A binder for inosine monophosphate dehydrogenase from Cellvibrionales faces a surface that mixes oily helical side chains with polar loops and charged groups. It has to shield the oily parts from water while finding partners for any polar atoms it buries. All structures and binding changes here are computed, with nothing measured at the bench.

The target sequence is: MLGSVDIKDHMAKNPVTISPDAPLSDAVSSILRHKISGLCVVDNNKKLLGVLSELDCLKGFMAATYNSASIGNVSDYMTTEVDVVDVHENIINVANDMMSKSQRRRPVIQDGKLIGQISCRQLLYAVEEFSSNASYA

The starting design, a 66-residue minibinder, is: MKKPKFSKREIALFIRFVKYVKKNLDRDDPYSDYSEEELKKALKDLLKILKSYEDFGDFFDFDDED

Structure prediction before any mutation:
């Protein structure tokens, strides 16, 4: 059973998430603690509401600093139009689509719920693993 | 420009975050919804604003070429 092409076998199953109502500072702290570049924004039912990137956080800091205002919430800055992966998609199709759009990661969705995240790095590892197993012969 | 209304804890967090973003500009793009150029521009603009506030002063003395 070497070299699976199922998204579930390669995705990160515990993506770092945050509530839309959380302060932006909590999102920044999470990014730093987990050493990541963005977060999936979910409601209490794990429905994906958006993503929040480093750029979104920088824009929030700029707005607060420039206007001498308090920092807003995640929902004030998150991106709501998000390309996702359905869990049943083939990993090769996902890799091709992500490369064509220069995307480095996507949330993985099953029945409208966030269940994971797939990255170009994980796709690369899957391809390397498949190639190594194929060369056994 | 007016002083930002951040606690000292928030200021320290912002400094760490800005340094983190700069350190990682060239390794991986964040989500591909925006270009690396946009991220670099936003970072540069934020640093310029923050350098005008004495509370952030020398924390961003990390670039000797521009």
């Amino acid at each position: 059973m070497l070299g699976s092409v199922d998204i579930k076998d390669h995705m990160a199953k515990n993506p770092v998430t945050i509530s839309p109502d959380a302060p932006l500072s909590d999102a920044v702290s999470s990014i730093l603690r987990h050493k990541i570049s963005g977060l999936c924004v979910v409601d209490n039912n794990k429905k994906l509401l958006g993503v929040l990137s480093e750029l979104d956080c920088l824009k929030g800091f700029m707005a607060a600093t420039y206007n001498s205002a308090s920092i807003g919430n995640v929902s004030d800055y998150m991106t709501t139009e998000v390309d996702v992966v359905d869990v049943h998609e083939n990993i090769i199709n996902v890799a091709n689509d992500m490369m064509s759009k220069s995307q480095r990661r996507r949330p993985v969705i099953q029945d409208g719920k966030l269940i994971g995240q797939i990255s170009c790095r994980q796709l690369l590892y899957a391809v390397e693993e498949f190639s190594s197993n194929a060369s056994y012969a | 420009m007016k002083k930002p209304k951040f606690s000292k804890r928030e200021i320290a967090l912002f400094i760490r975050f800005v340094k983190y973003v700069k350190k990682n500009l060239d390794r991986d793009d964040p989500y591909s919804d925006y270009s690396e150029e946009e991220l670099k521009k936003a970072l540069k603009d934020l640093l310029k604003i923050l350098k005008s506030y004495e509370d952030f002063g020398d924390f961003f003395d990390f670039d000797d070429e521009d």

Each mutant is made from the template, the best design so far, and every replacement is in the binder. The first template has no reliably predicted position on the target.

What does F14Y+E38A do, adding a hydroxyl in helix 1 and removing a negative charge from helix 2? Predicted binding is weaker, and the template stays. Neither design can be placed with confidence, so contacts cannot explain the loss, and neither replacement can be blamed alone.

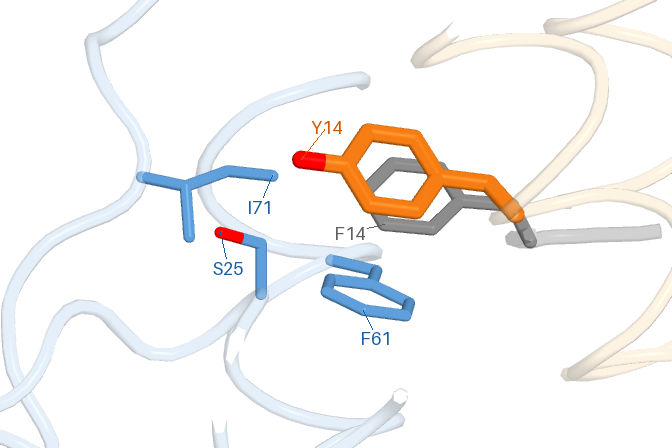
F14Y near target S25, F61 and I71, with the old side chain gray, the new one orange and target residues blue. Here and below, any dashes link polar atoms that lie close in one sampled model; the text goes by what most predictions agree on, which may be fewer bonds.

How does L39R, in helix 2, fare? Predicted binding is about the same, so the leucine stays. The arginine could in principle pair with an acid, but it only grazes target E54, and the leucine's own contacts are too uncertain for comparison.

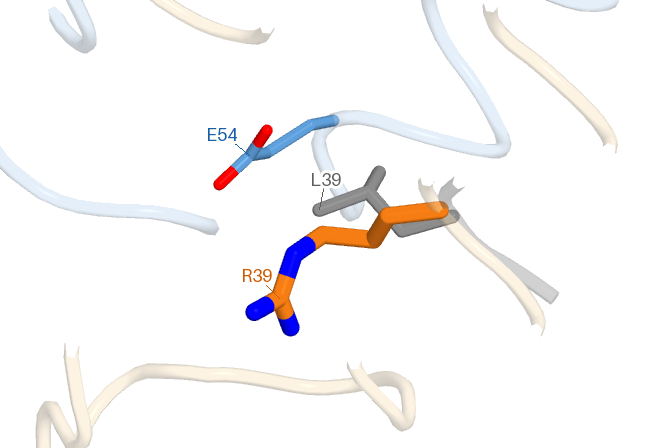
L39R beside target E54, with the old binder laid onto the new pose.

What follows from F17Y+L39I, one replacement in each helix? The pair is predicted to diminish binding and is dropped. It makes a ring more polar and moves an aliphatic branch nearer the backbone, but with no dependable pose before or after, the cause remains open.

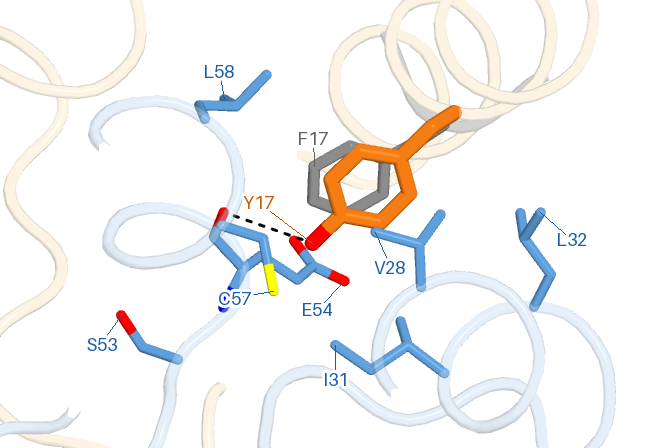
F17Y among target V28, I31, L32, S53, E54, C57 and L58.

What if two rings on helix 1 change together, as F17H+Y20F? The result is a predicted loss, and the template stands. Histidine is smaller and more polar than phenylalanine, while Y20F removes a hydrogen-bonding hydroxyl. Either might matter, but the binder's placement is still unresolved.

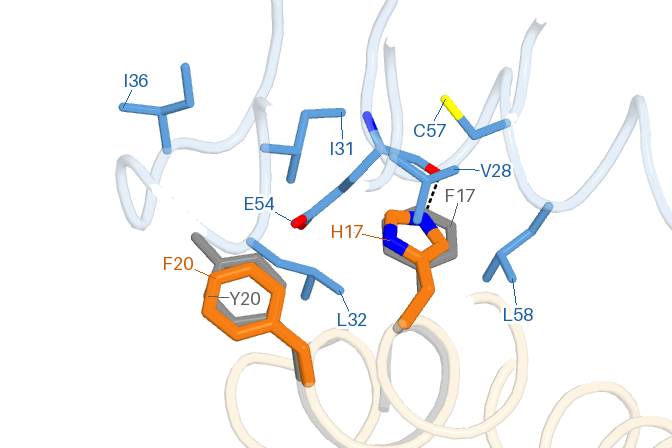
F17H+Y20F with target V28, I31, L32, I36, E54, C57 and L58.

How does the design respond to L43K, which puts a charge on helix 2? Predicted binding hardly moves, and the lysine is not kept. Neither version settles convincingly on the target, so this says little about what the position prefers.

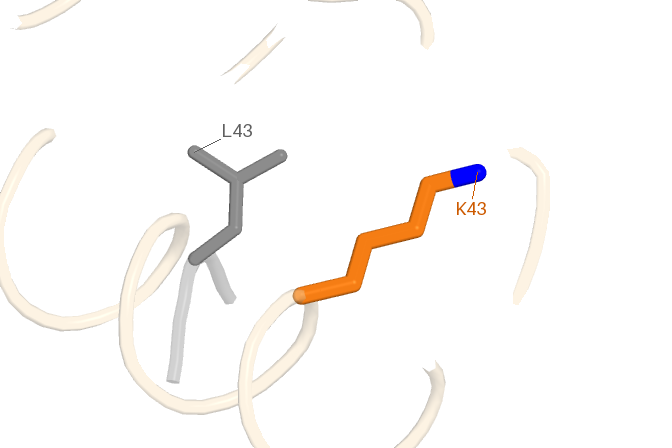
L43K, with the old binder laid onto the new pose and no target residue close enough to draw.

What comes of P30L+D45E, in the loop between the helices and in helix 2? Predicted binding is stronger, and this mutant becomes the template. Where no contact could be trusted before, binder E45 now lies against target M62 and Y66 and hydrogen-bonds to that tyrosine, while binder L30 just brushes target R104. Glutamate's extra methylene may supply both reach and packing surface, though removing proline also frees the loop, and the two effects cannot be separated.

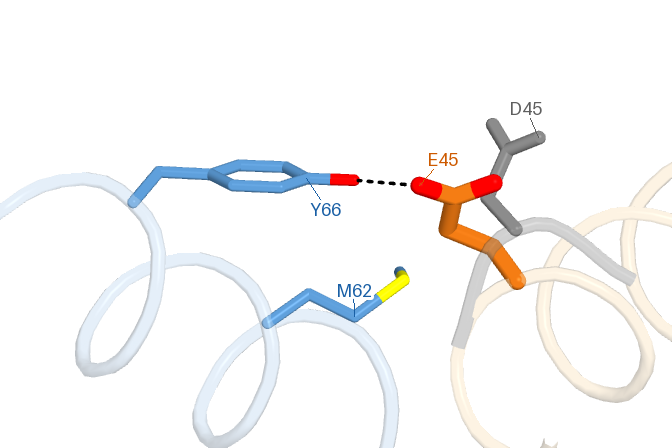
D45E with target M62 and Y66.

What is the effect of K5N, in the N-terminal loop? There is no clear predicted change, and the template is retained. The lysine has no lasting partner, whereas the asparagine rests on target S68. Binder Y31 also gains a backbone hydrogen bond to target S37 and packing against target C40 and V51, yet these additions bring no evident benefit.

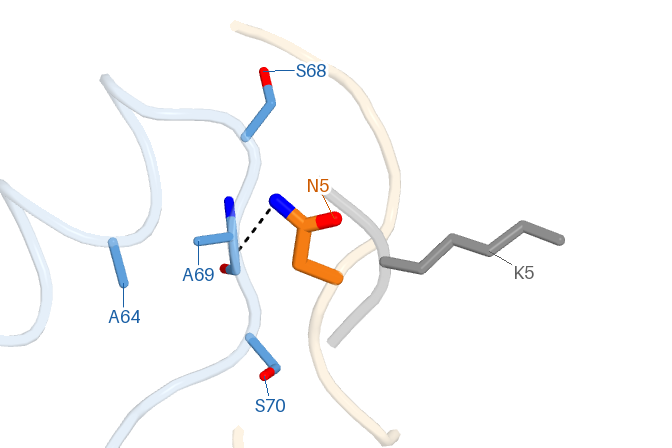
K5N with target A64, S68, A69 and S70.

And P4G, one position earlier? It brings a large predicted gain and is carried forward. Proline sits against target T65, while glycine only skims target A64, T65, S68 and A69. Its neighbors engage instead: binder K2 meets target Y66, and binder K5 settles on target A69 with a hydrogen bond between their backbones. Glycine's flexibility probably lets the two loops align, outweighing a lost salt bridge from binder D29 to target R105.

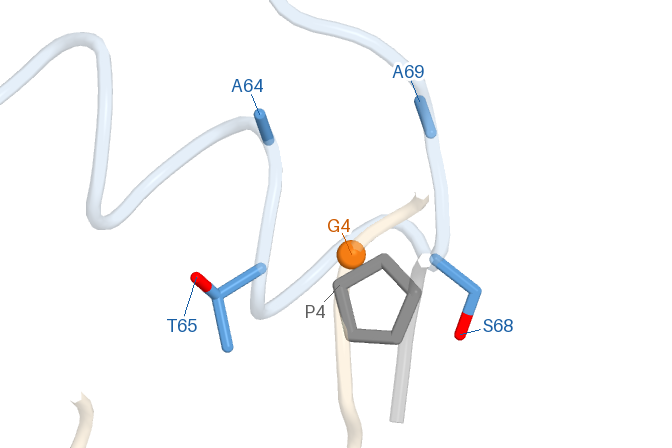
P4G with target A64, T65, S68 and A69.

What happens with Y31L, in the connecting loop? Predicted binding is far weaker, so tyrosine stays. Its ring lies against target G38 and R105, and it hydrogen-bonds to target Q117, whereas leucine scarcely reaches that arginine. In this template, the loop may depend on the tyrosine to hold it in place.

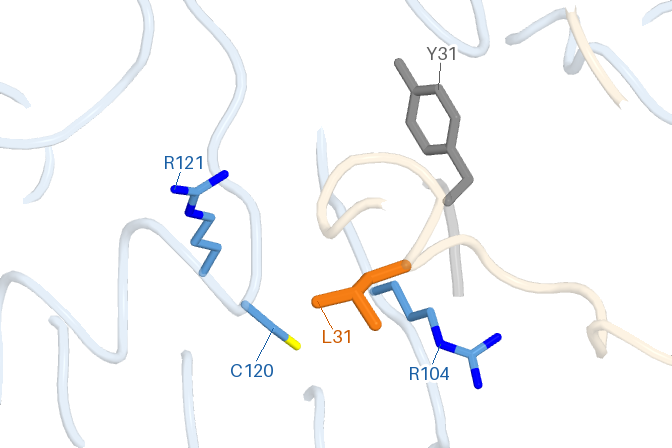
Y31L with target R104, C120 and R121, the old binder laid onto the new pose.

How does shortening a helix 2 side chain with L46V turn out? It is predicted to boost binding and joins the template. Leucine contacts target L58 and F61, and valine keeps both while adding M62. Elsewhere, binder I11 meets target F61, binder R27 meets target I36, and binder D29 hydrogen-bonds to the backbone of target S37, although binder E10 leaves target I71. The smaller side chain may let the whole binder seat more snugly.

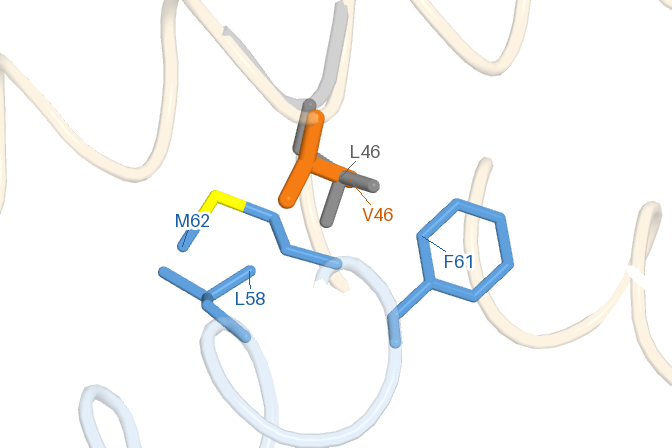
L46V with target L58, F61 and M62.

What does D28L do in the connecting loop? Predicted binding stays level, and the replacement is set aside. Aspartate makes only glancing contact with target R104 and R105, while leucine leans on R104. Binder E10 regains target I71, but binder R27 loses its packing on target I36 and S37 and its backbone hydrogen bond to target R104. These shifts plausibly cancel.

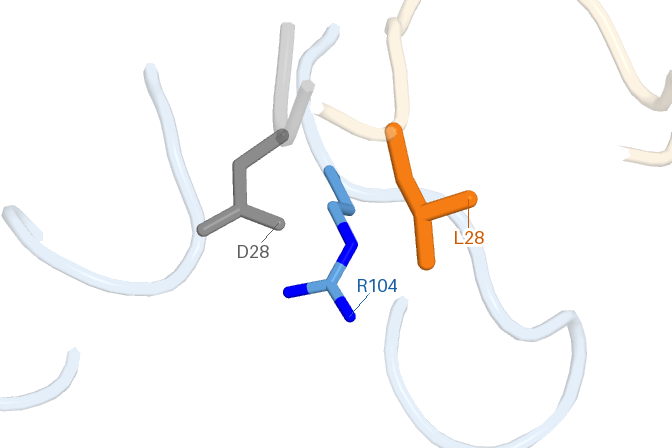
D28L beside target R104, with the old binder laid onto the new pose.

How does K5N behave now that glycine precedes it? The prediction is essentially unchanged, so lysine remains. Lysine runs along target S68, A69 and S70, whereas asparagine concentrates on S70 and hydrogen-bonds to it. Both keep the backbone bond to target A69, which may explain the tolerance. Farther away, binder D28 gains a salt bridge to target R104 as binder D29 gives up contacts with target S37 and R105.

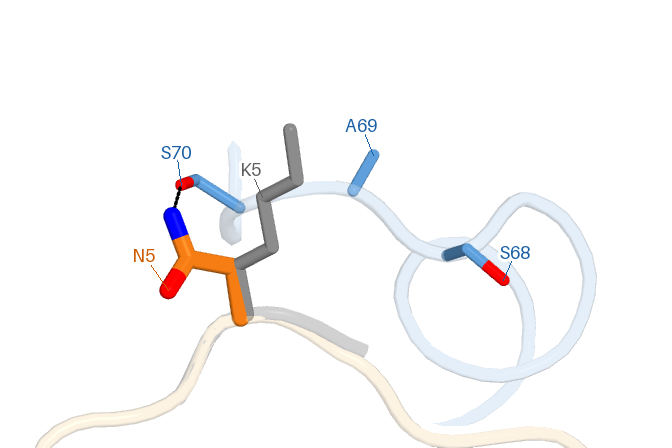
K5N with target S68, A69 and S70.

What does Y31L do on the template carrying V46? This time predicted binding is about the same, and the template is unchanged. Tyrosine contacts target G38, C40, V51, R105, R106 and P107 and hydrogen-bonds to Q117. Leucine loses that bond but nestles against target G38, L39, V51 and R105, while binder D33 gains a hydrogen bond to target Q103. A better-seated binder may rely less on the tyrosine, so a replacement's cost can depend on its background.

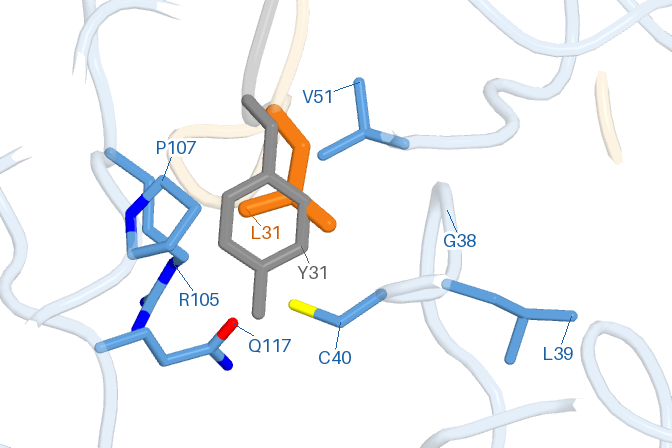
Y31L with target G38, L39, C40, V51, R105, P107 and Q117.

What about I11L, in helix 1? It makes no appreciable predicted difference, and isoleucine stays. Both isomers rest against target F61, suggesting that this oily contact is indifferent to where the side chain branches.

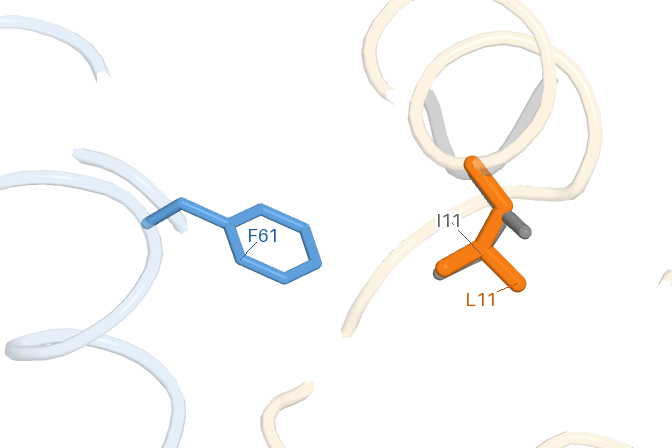
I11L beside target F61.

How does K3Y, near the N-terminus, compare with the template? Predicted binding is similar, and the mutant is not adopted. Lysine lightly brushes target T65 and S68, and tyrosine finds no stable partner. Binder K2 loses target Y66 and binder K5 loses its backbone bond to target A69, while binder I49 picks up target Y66. The contacts do not fully explain why those losses cost so little.

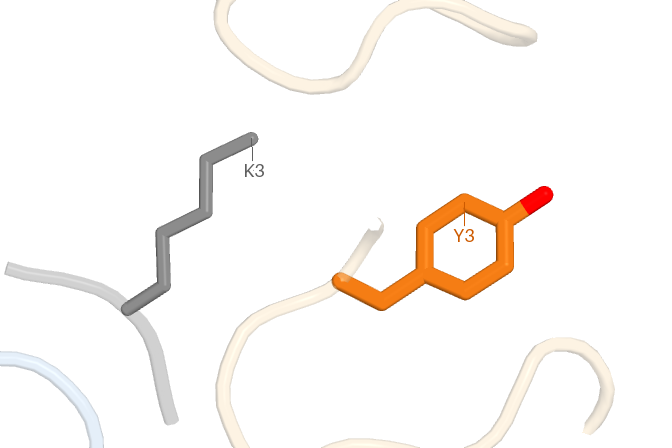
K3Y, with the old binder laid onto the new pose and no target residue near enough to show.

What results from combining two loop replacements as D28L+Y31L? Neither a gain nor a loss is predicted, and the template holds. Position 28 stays at the fringe, near target R104. Binder L31 contacts target G38, L39 and R105 without the tyrosine's bond to target Q117. Binder R27 and D29 lose hydrogen bonds, and binder D33 approaches the like-charged target D83, so the contacts alone do not account for the even outcome.

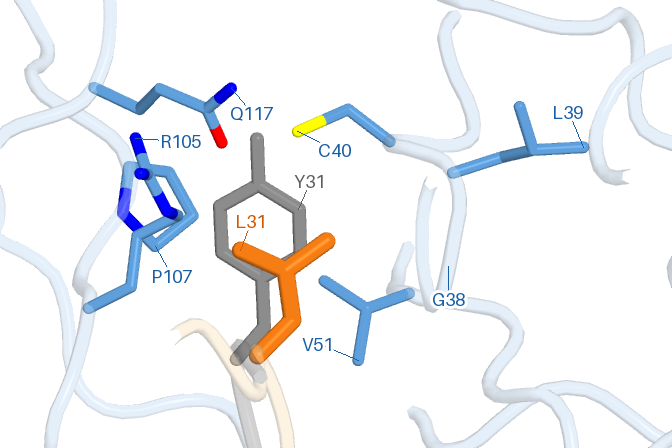
Y31L in the paired mutant, with target G38, L39, C40, V51, R105, P107 and Q117.

What does L13F+E38R do, enlarging a helix 1 side chain and reversing a helix 2 charge? It is predicted to diminish binding sharply and is discarded. Phenylalanine keeps leucine's contacts with target S25 and V28 and adds S29. Glutamate only grazes target L55, whereas arginine sits near the positive target K59. Binder K2 also lets go of target Y66, and binder R27 loses its hydrogen bond to the backbone of target K35. Charge repulsion, added bulk or both could be responsible.

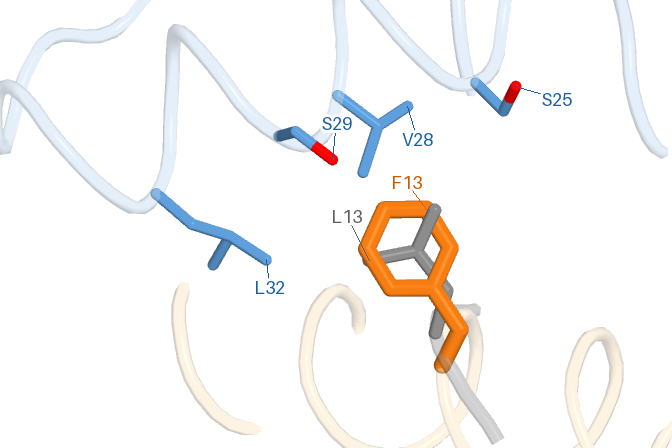
L13F with target S25, V28, S29 and L32.

The best design overall carries P4G+P30L+D45E+L46V, with a confidently modelled interface and far stronger predicted binding than the start. Its sequence is: MKKGKFSKREIALFIRFVKYVKKNLDRDDLYSDYSEEELKKALKEVLKILKSYEDFGDFFDFDDED

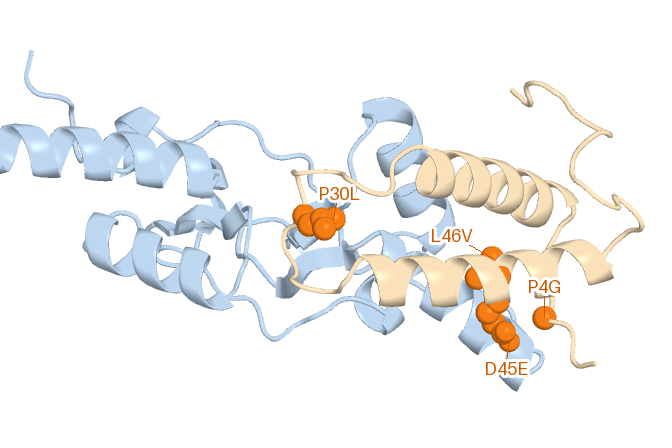
The final complex, with the target pale blue, the binder pale orange and side chains that differ from the start as orange spheres.

The predictions favor a hydrophobic face against the target's helices. Binder F6, I11, F14, V46, I49 and L50 gather around target F61, binder A42 and L43 cover target L58, and binder F17 and Y20 lie over target I31 and L32. Valine suits position 46 better than leucine, while position 11 accepts isoleucine or leucine.

Around that core, they favor flexibility and well-placed hydrogen bonds. That means glycine at binder position 4, beside the backbone pairing with target A69, and glutamate at 45 reaching target Y66, although its benefit is seen only together with leucine at 30. Polar binder R27 and D29 hold the target loop from K35 to S37. Tyrosine is the safer choice at 31, since leucine matches it in one background and falls far short in another.

The replacements to avoid, on these predictions, are more polar rings at 14 or 17, loss of the hydroxyl at 20, and extra bulk at 13 combined with a positive charge near target K59. Each of those cautions comes from a paired replacement, so none is established for one position alone.